The starting design was an antibody Fv modelled against a regulatory protein from Salmonella enterica, possibly just one domain of it. Its loops gathered around a mostly helical surface.

Target: MGSKGANKSFDYNLIKILDAVILSGNAAMAAKKLGITPAAVSLALKRLQSYYPEELFSRGKGGLIPTAKAVDIHQNFSQVMKLVDDTFLCNSKKR

Starting design: VH: DVQLQQSGAELVRPGASVKLSCKASGYDFKTIRMHWVKQTPVHGLEWIGAIVPPSGRAAYSQKFKGKATKTADKSSSTAYMELRSLTSEDSAVYYCTIAGFGYNGFAYWGQGTLVTVSS VL: DIVMTQSPKSMSMSVGERVTLSCKASENVDDYLSWYQQKPEQSPKLLIYGASTRFTGVPDRFTGSGSATDFTLTLSSVQAEDLADYYCGQSLDFPLTFGAGTKLELK

Predicted starting complex, target first:
Amino acid sequence: MGSKGANKSFDYNLIKILDAVILSGNAAMAAKKLGITPAAVSLALKRLQSYYPEELFSRGKGGLIPTAKAVDIHQNFSQVMKLVDDTFLCNSKKR
Amino acid sequence: DVQLQQSGAELVRPGASVKLSCKASGYDFKTIRMHWVKQTPVHGLEWIGAIVPPSGRAAYSQKFKGKATKTADKSSSTAYMELRSLTSEDSAVYYCTIAGFGYNGFAYWGQGTLVTVSS
Amino acid sequence: DIVMTQSPKSMSMSVGERVTLSCKASENVDDYLSWYQQKPEQSPKLLIYGASTRFTGVPDRFTGSGSATDFTLTLSSVQAEDLADYYCGQSLDFPLTFGAGTKLELK
């Protein structure tokens, strides 16, 4: 990875972007789920890619194909998202 | 080469639970979401949900939230779907399916599992 | 949810005739529209994805067209083996949804 991305703050919104893309398999569907444009999703994926020397996605007909690296990252991000979701929904589920 | 082999037909009583399986081969199981689809004569094809096998991250149709639970075991390349509190409305053929690599359509389907719920 | 409406419900045709099946989405689905063929006692088979791209092995007589909300599947010359149910499905928004199907029968 060298110096690329090493001096920049990580944008935590990228966690949600990756999750939506992995779950849906295409930028348009992820964008609709997130309430943003497909171009914004693509830009966010490029920013996420800048943190890793390994390719995170390959392009196929009609969709994005995650690599093993992207899936590993997503697994860790999913744990973070679960913690956030559990904390945010605490009022009815704290019993 | 892609194959989705589903578990056999189930005859179950109302109120019981059933766990269906879908064994995948011919592709990298952990990189492709597994989808489940219900088919009945009355309602046709209904999407139940999808799962990302390594993380267990899942999406559910609202209709099936609470009815269906999806899991996956990457070591055996098998996806599971549990249906609980069965009623006659759950009698159907259940398919597992995946999009092809780079396609946004469901290119590969299991053979289907018939679930019959009878009193 | 995006409602997919197919017409006609059923259709009887002679071998060699041109047939057109309709699929209408309640919201814009861009080109995230697929067509499936299902024969009795079989799983659905993908025919068309991306509104107009034939899946591998699908005969040239099957043509998908349309975008946004209005889609068609055209069989240029119906064959005996085309007796089946035909479904459209959208893949732009969760939940993924399918049309109720069109049954194609031969006279």

With each chain numbered sequentially, heavy Val52, heavy Ala59 and light Phe94 surrounded target Leu23. Heavy Arg33 hydrogen-bonded to the backbone of target Leu23 and Ser24, and heavy Arg57 formed a salt bridge with target Asp19. All structures and binding effects here were computed, not measured, and may be mistaken.

The first candidate changed heavy serine 55 to isoleucine, light tyrosine 32 to phenylalanine and light phenylalanine 94 to leucine. It scored far below the start. Light Tyr32 had rested against target Asn26 and Ala28, and light Phe94 against target Leu23, Ser24 and Met29. No reliable pose emerged to show what became of them.

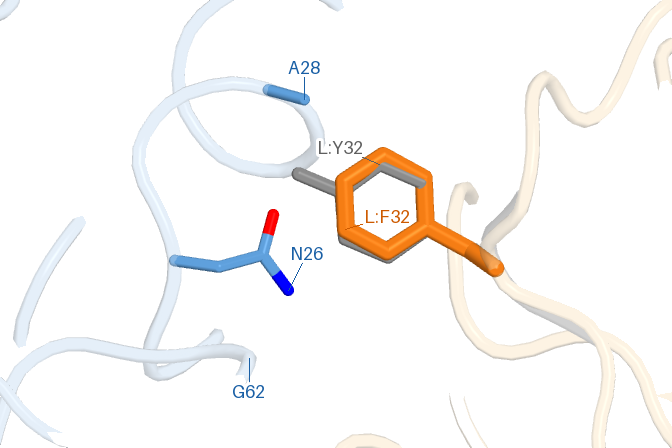
Light tyrosine 32 to phenylalanine, overlaid on the earlier pose, with the old side chain gray, the new one orange and target Asn26, Ala28 and Gly62 blue. The close-ups each come from a single predicted structure, whose polar contacts are dashed; the text goes by what most predictions agree on, which may be fewer bonds.

Next came heavy lysine 30 to methionine, heavy phenylalanine 101 to leucine and light phenylalanine 94 to leucine. Predicted affinity was much lower, and the pose uncertain. Heavy Phe101 had leaned on target Ile65, so two contacting rings were gone. The repeated light 94 replacement became a suspect.

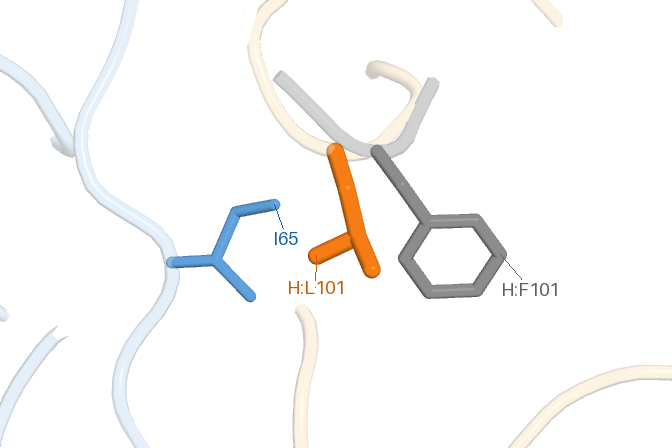
Heavy phenylalanine 101 to leucine, overlaid on the earlier pose near target Ile65.

Heavy alanine 59 to lysine with light leucine 92 to alanine came out far behind in the prediction, without a dependable pose. The old side chains had touched target Leu23 and Ala28, respectively. A charge beside leucine or the loss of nonpolar surface could have been responsible.

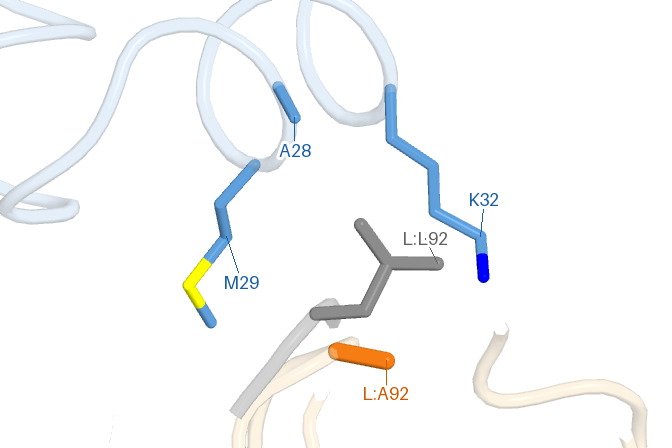
Light leucine 92 to alanine near target Ala28, Met29 and Lys32.

Another candidate combined heavy isoleucine 32 to tyrosine, heavy phenylalanine 101 to tyrosine and light serine 91 to phenylalanine. It was predicted to bind better and became the best design so far. Heavy 101 moved from target Ile65 to Ile22, Gly25 and Pro66, while heavy Gly102 and Tyr103 lost backbone bonds to target Lys61. Light Phe91 only grazed target Met29, and heavy 32 made no stable contact before or after.

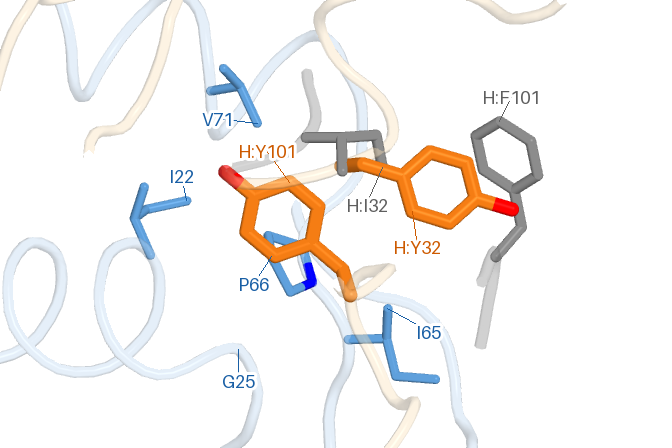
Heavy phenylalanine 101 and isoleucine 32, each to tyrosine, with the old binder overlaid on the new pose near target Ile22, Gly25 and Pro66.

On that background, heavy arginine 33 to phenylalanine with light glycine 50 to proline was predicted to be very damaging. The pose was unresolved, but a phenyl ring cannot donate arginine's hydrogen bonds to the target backbone. Proline might also have strained the light loop, where glycine had made no lasting contact.

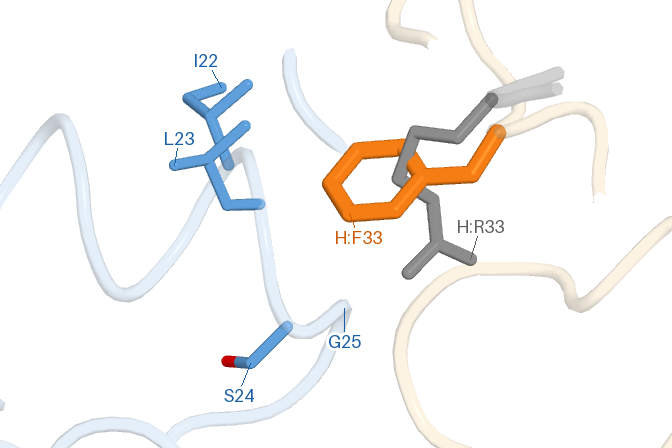
Heavy arginine 33 to phenylalanine near target Leu23 and Ser24.

Heavy glycine 102 to tyrosine, alone, scored far below the best design so far and gave no trustworthy pose. The glycine had bonded backbone to backbone with target Gly25, an approach that probably left no room for a ring.

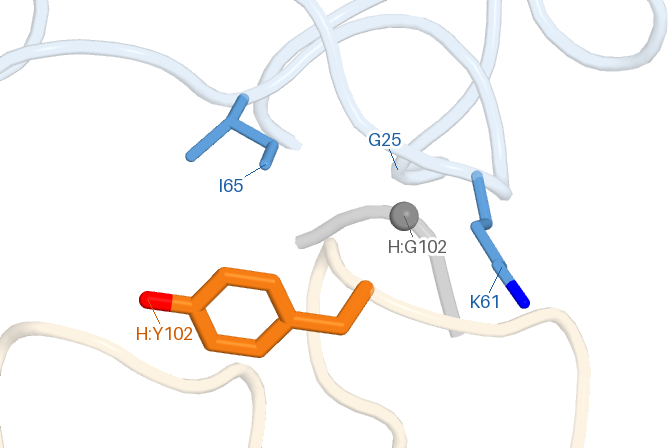
Heavy glycine 102 to tyrosine near target Gly25, Lys61 and Ile65.

Returning heavy tyrosine 101 to phenylalanine left predicted affinity about the same. The ring kept target Ile22, Gly25 and Pro66 and added Ile65, so the hydroxyl seemed dispensable.

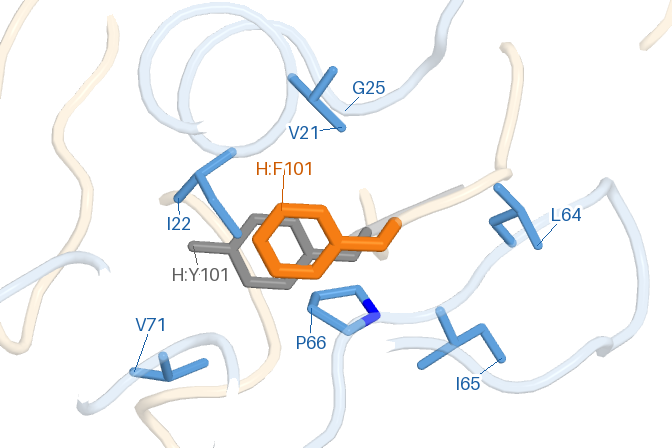
Heavy tyrosine 101 to phenylalanine near target Ile22, Gly25, Ile65 and Pro66.

Pairing heavy tyrosine 101 to phenylalanine with light phenylalanine 91 to serine also scored about level, and Tyr101 and Phe91 stayed. Light Ser91 merely brushed target Asn26 and Met29. This candidate differed from the start only by heavy Tyr32, which pointed to that residue as the source of the earlier gain, perhaps through loop shape.

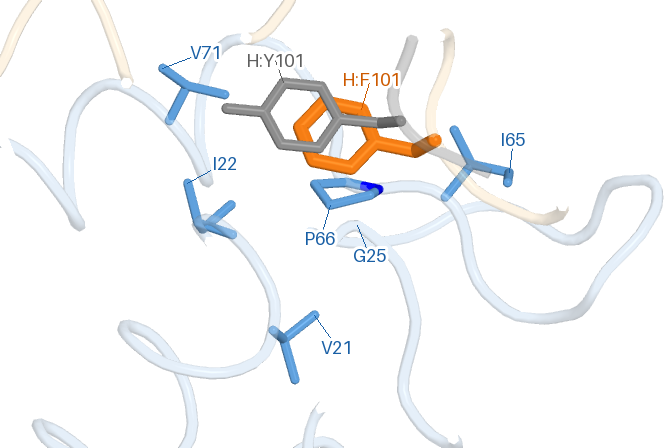
Heavy tyrosine 101 to phenylalanine near target Val21, Ile22 and Pro66.

With heavy lysine 30 to histidine and heavy arginine 33 to glutamine, the design was predicted to bind much worse. Heavy 30 traded a salt bridge with target Asp72 for contact with Val71. Heavy Gln33 still bonded to the backbone of target Ser24, but lost arginine's bond to Leu23 and its packing on both. Either loss could have mattered.

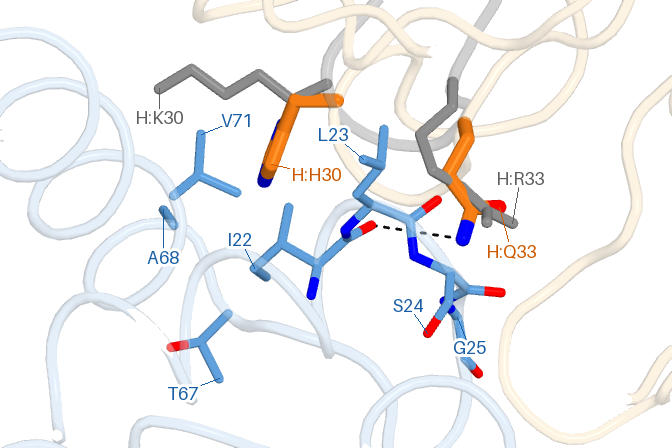
Heavy arginine 33 to glutamine and lysine 30 to histidine near target Leu23, Ser24 and Val71.

Heavy serine 55 to valine, heavy tyrosine 101 to serine and light leucine 96 to phenylalanine together fell far behind in the prediction, with no credible pose. Serine could hardly cover the ring's patch around target Ile22 and Pro66. The other two replacements added bulk where the binder already met target Gln75 and Met29.

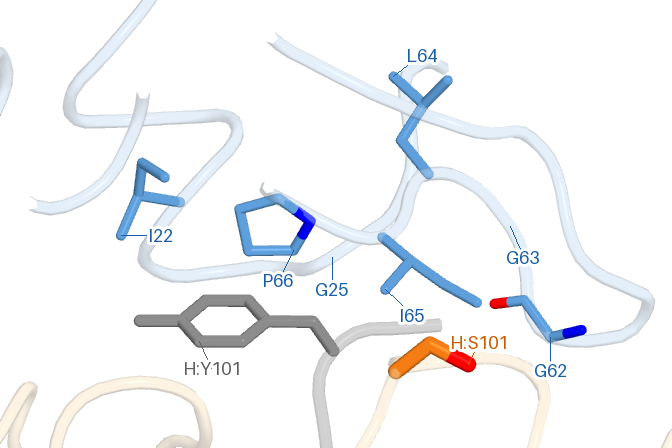
Heavy tyrosine 101 to serine near target Ile22, Gly25 and Pro66.

For heavy alanine 58 to tryptophan with light aspartate 93 to methionine, predicted affinity was lower. Heavy 58 still only skimmed target Leu23. Light Met93 kept contact with target Lys32, but light Glu27 lost its salt bridge to that lysine, suggesting that acidic neighbours suited it better.

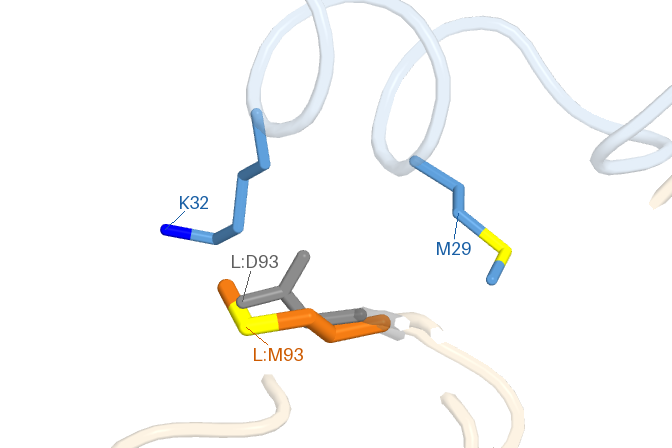
Light aspartate 93 to methionine near target Met29 and Lys32.

The following candidate took heavy serine 55 to phenylalanine, light tyrosine 32 to tryptophan and light leucine 92 to tyrosine. It scored far below the best design so far. Both light residues had sat against target Ala28, and heavy Ser55 against target Gln75. Crowding was plausible, though no settled pose confirmed it.

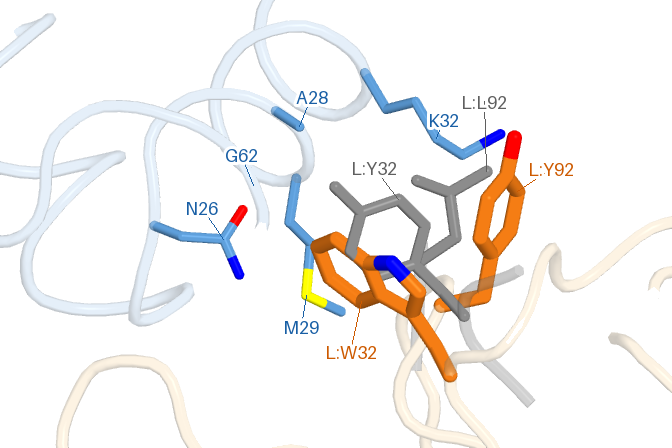
Light tyrosine 32 to tryptophan and leucine 92 to tyrosine near target Asn26, Ala28 and Met29.

Light glycine 50 to threonine with light phenylalanine 91 to aspartate was predicted to be tolerated, scoring about level, and was not kept. Light Thr50 gained contact with target Lys61, while light 91 remained at the fringe of target Met29, apparently contributing little.

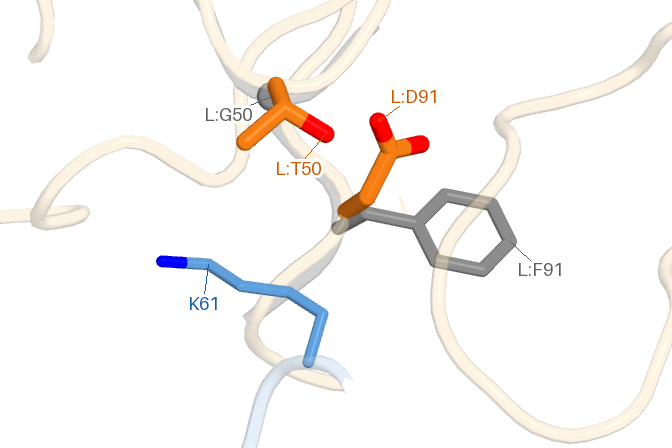
Light phenylalanine 91 to aspartate and glycine 50 to threonine, with target Lys61.

Heavy arginine 33 to serine, heavy asparagine 104 to leucine and light phenylalanine 91 to tryptophan came out behind in the prediction. Heavy Ser33 bonded to the backbone of target Leu23, but lost the Ser24 bond and arginine's packing. The new leucine and tryptophan made only glancing contacts, probably too little to compensate.

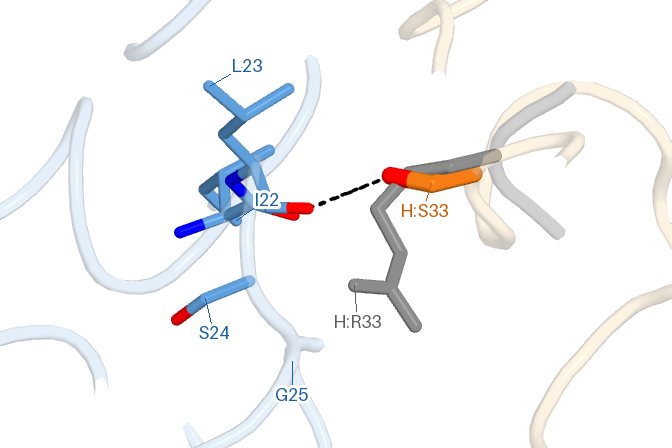
Heavy arginine 33 to serine near target Leu23 and Ser24.

Heavy proline 54 to glycine, alone, was predicted to be advantageous and gave a new best design so far. It gave up proline's packing on target Val71 and a backbone bond to Gln75. However, heavy Ser55 now hydrogen-bonded to and packed against target His74, and heavy Thr31 reached target Pro66. A more flexible loop may have let these neighbours settle.

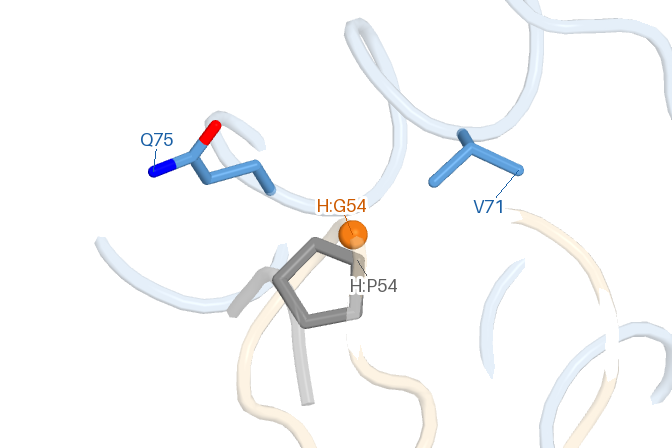
Heavy proline 54 to glycine near target Val71 and Gln75.

From there, light phenylalanine 91 to aspartate with light phenylalanine 94 to leucine was predicted to bind worse. Light Leu94 held target Met29 but no longer reached Leu23 or Ser24. Light 91 stayed peripheral and had accepted aspartate before, so losing the ring at 94 was the likelier cause.

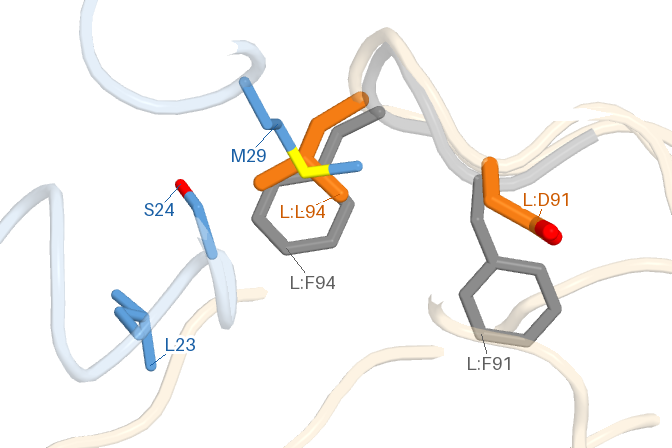
Light phenylalanine 94 to leucine and phenylalanine 91 to aspartate near target Leu23, Ser24 and Met29.

Changing heavy arginine 57 to lysine, light tyrosine 49 to glutamine and light leucine 92 to tyrosine made predicted affinity much lower, with no clear pose. Besides its salt bridge, heavy Arg57 had lain against target Leu23, His74 and Ser78, and lysine keeps the charge without the broad, flat tip. Light Tyr49's bond to target Lys61 and light Leu92's fit against target Ala28 and Lys32 were also at stake.

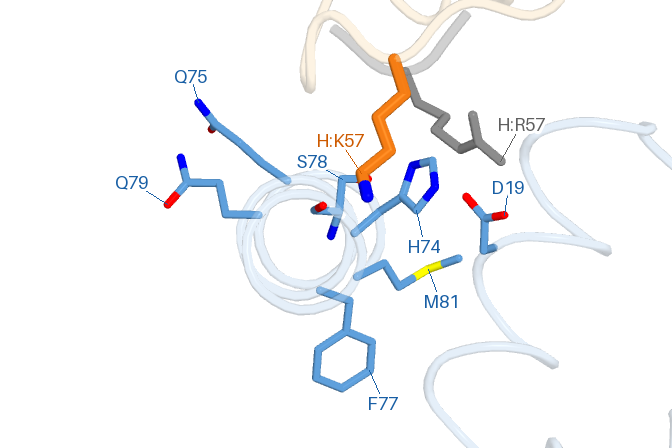
Heavy arginine 57 to lysine, overlaid on the earlier pose near target Asp19, His74 and Ser78.

Heavy glycine 105 to serine with light aspartate 30 to glutamate scored above the best design so far and was kept. Neither position held a stable target contact before or after. Heavy Gly102 gained a backbone bond to target Asn26, and heavy Asn104 bonded to the backbone of target Ser24. Both bonds had also appeared in candidates that did not improve, so the contacts did not fully explain the gain.

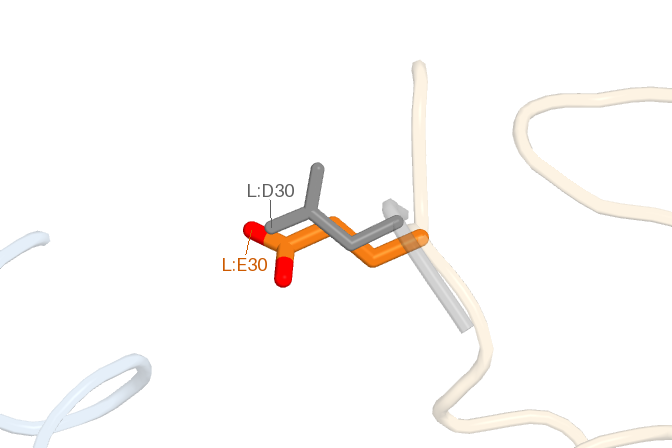
Light aspartate 30 to glutamate, with no target residue close enough to draw.

That candidate was the best overall, predicted to bind far better than the start, with a confidently modelled interface. It carried heavy Tyr32, Gly54, Tyr101 and Ser105, plus light Glu30 and Phe91.

Final design: VH: DVQLQQSGAELVRPGASVKLSCKASGYDFKTYRMHWVKQTPVHGLEWIGAIVPGSGRAAYSQKFKGKATKTADKSSSTAYMELRSLTSEDSAVYYCTIAGYGYNSFAYWGQGTLVTVSS VL: DIVMTQSPKSMSMSVGERVTLSCKASENVEDYLSWYQQKPEQSPKLLIYGASTRFTGVPDRFTGSGSATDFTLTLSSVQAEDLADYYCGQFLDFPLTFGAGTKLELK

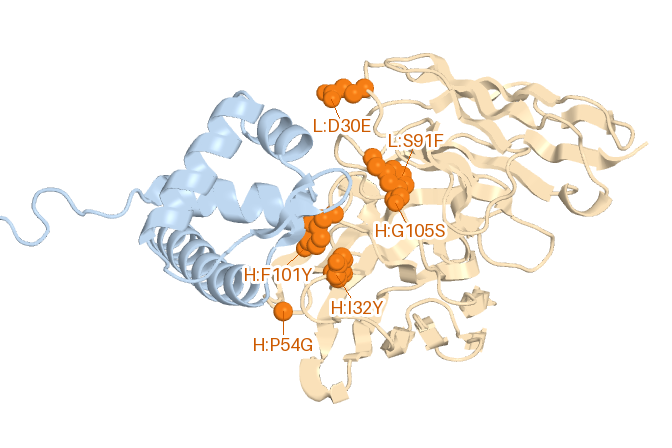
The final complex, with the target pale blue, the binder pale orange and the changed side chains as orange spheres.

For this target, the predictions favored aromatic rings at heavy 101, over target Ile22 and Pro66, and at light 94, across target Leu23, Ser24 and Met29. They favored arginine at heavy 33 for the target backbone and at heavy 57 for target Asp19, with glycine at heavy 54 and 102 and tyrosine at heavy 32. Small, polar heavy Ser55 suited target His74, light Tyr32 and Leu92 suited target Ala28, and acidic light residues suited target Lys32, while light 91 was permissive. The clearest thing to avoid was bulk at heavy 102. Shrinking the rings, replacing the arginines and enlarging heavy 55 or light 92 also looked unfavorable, though those replacements were only tested in combination with others.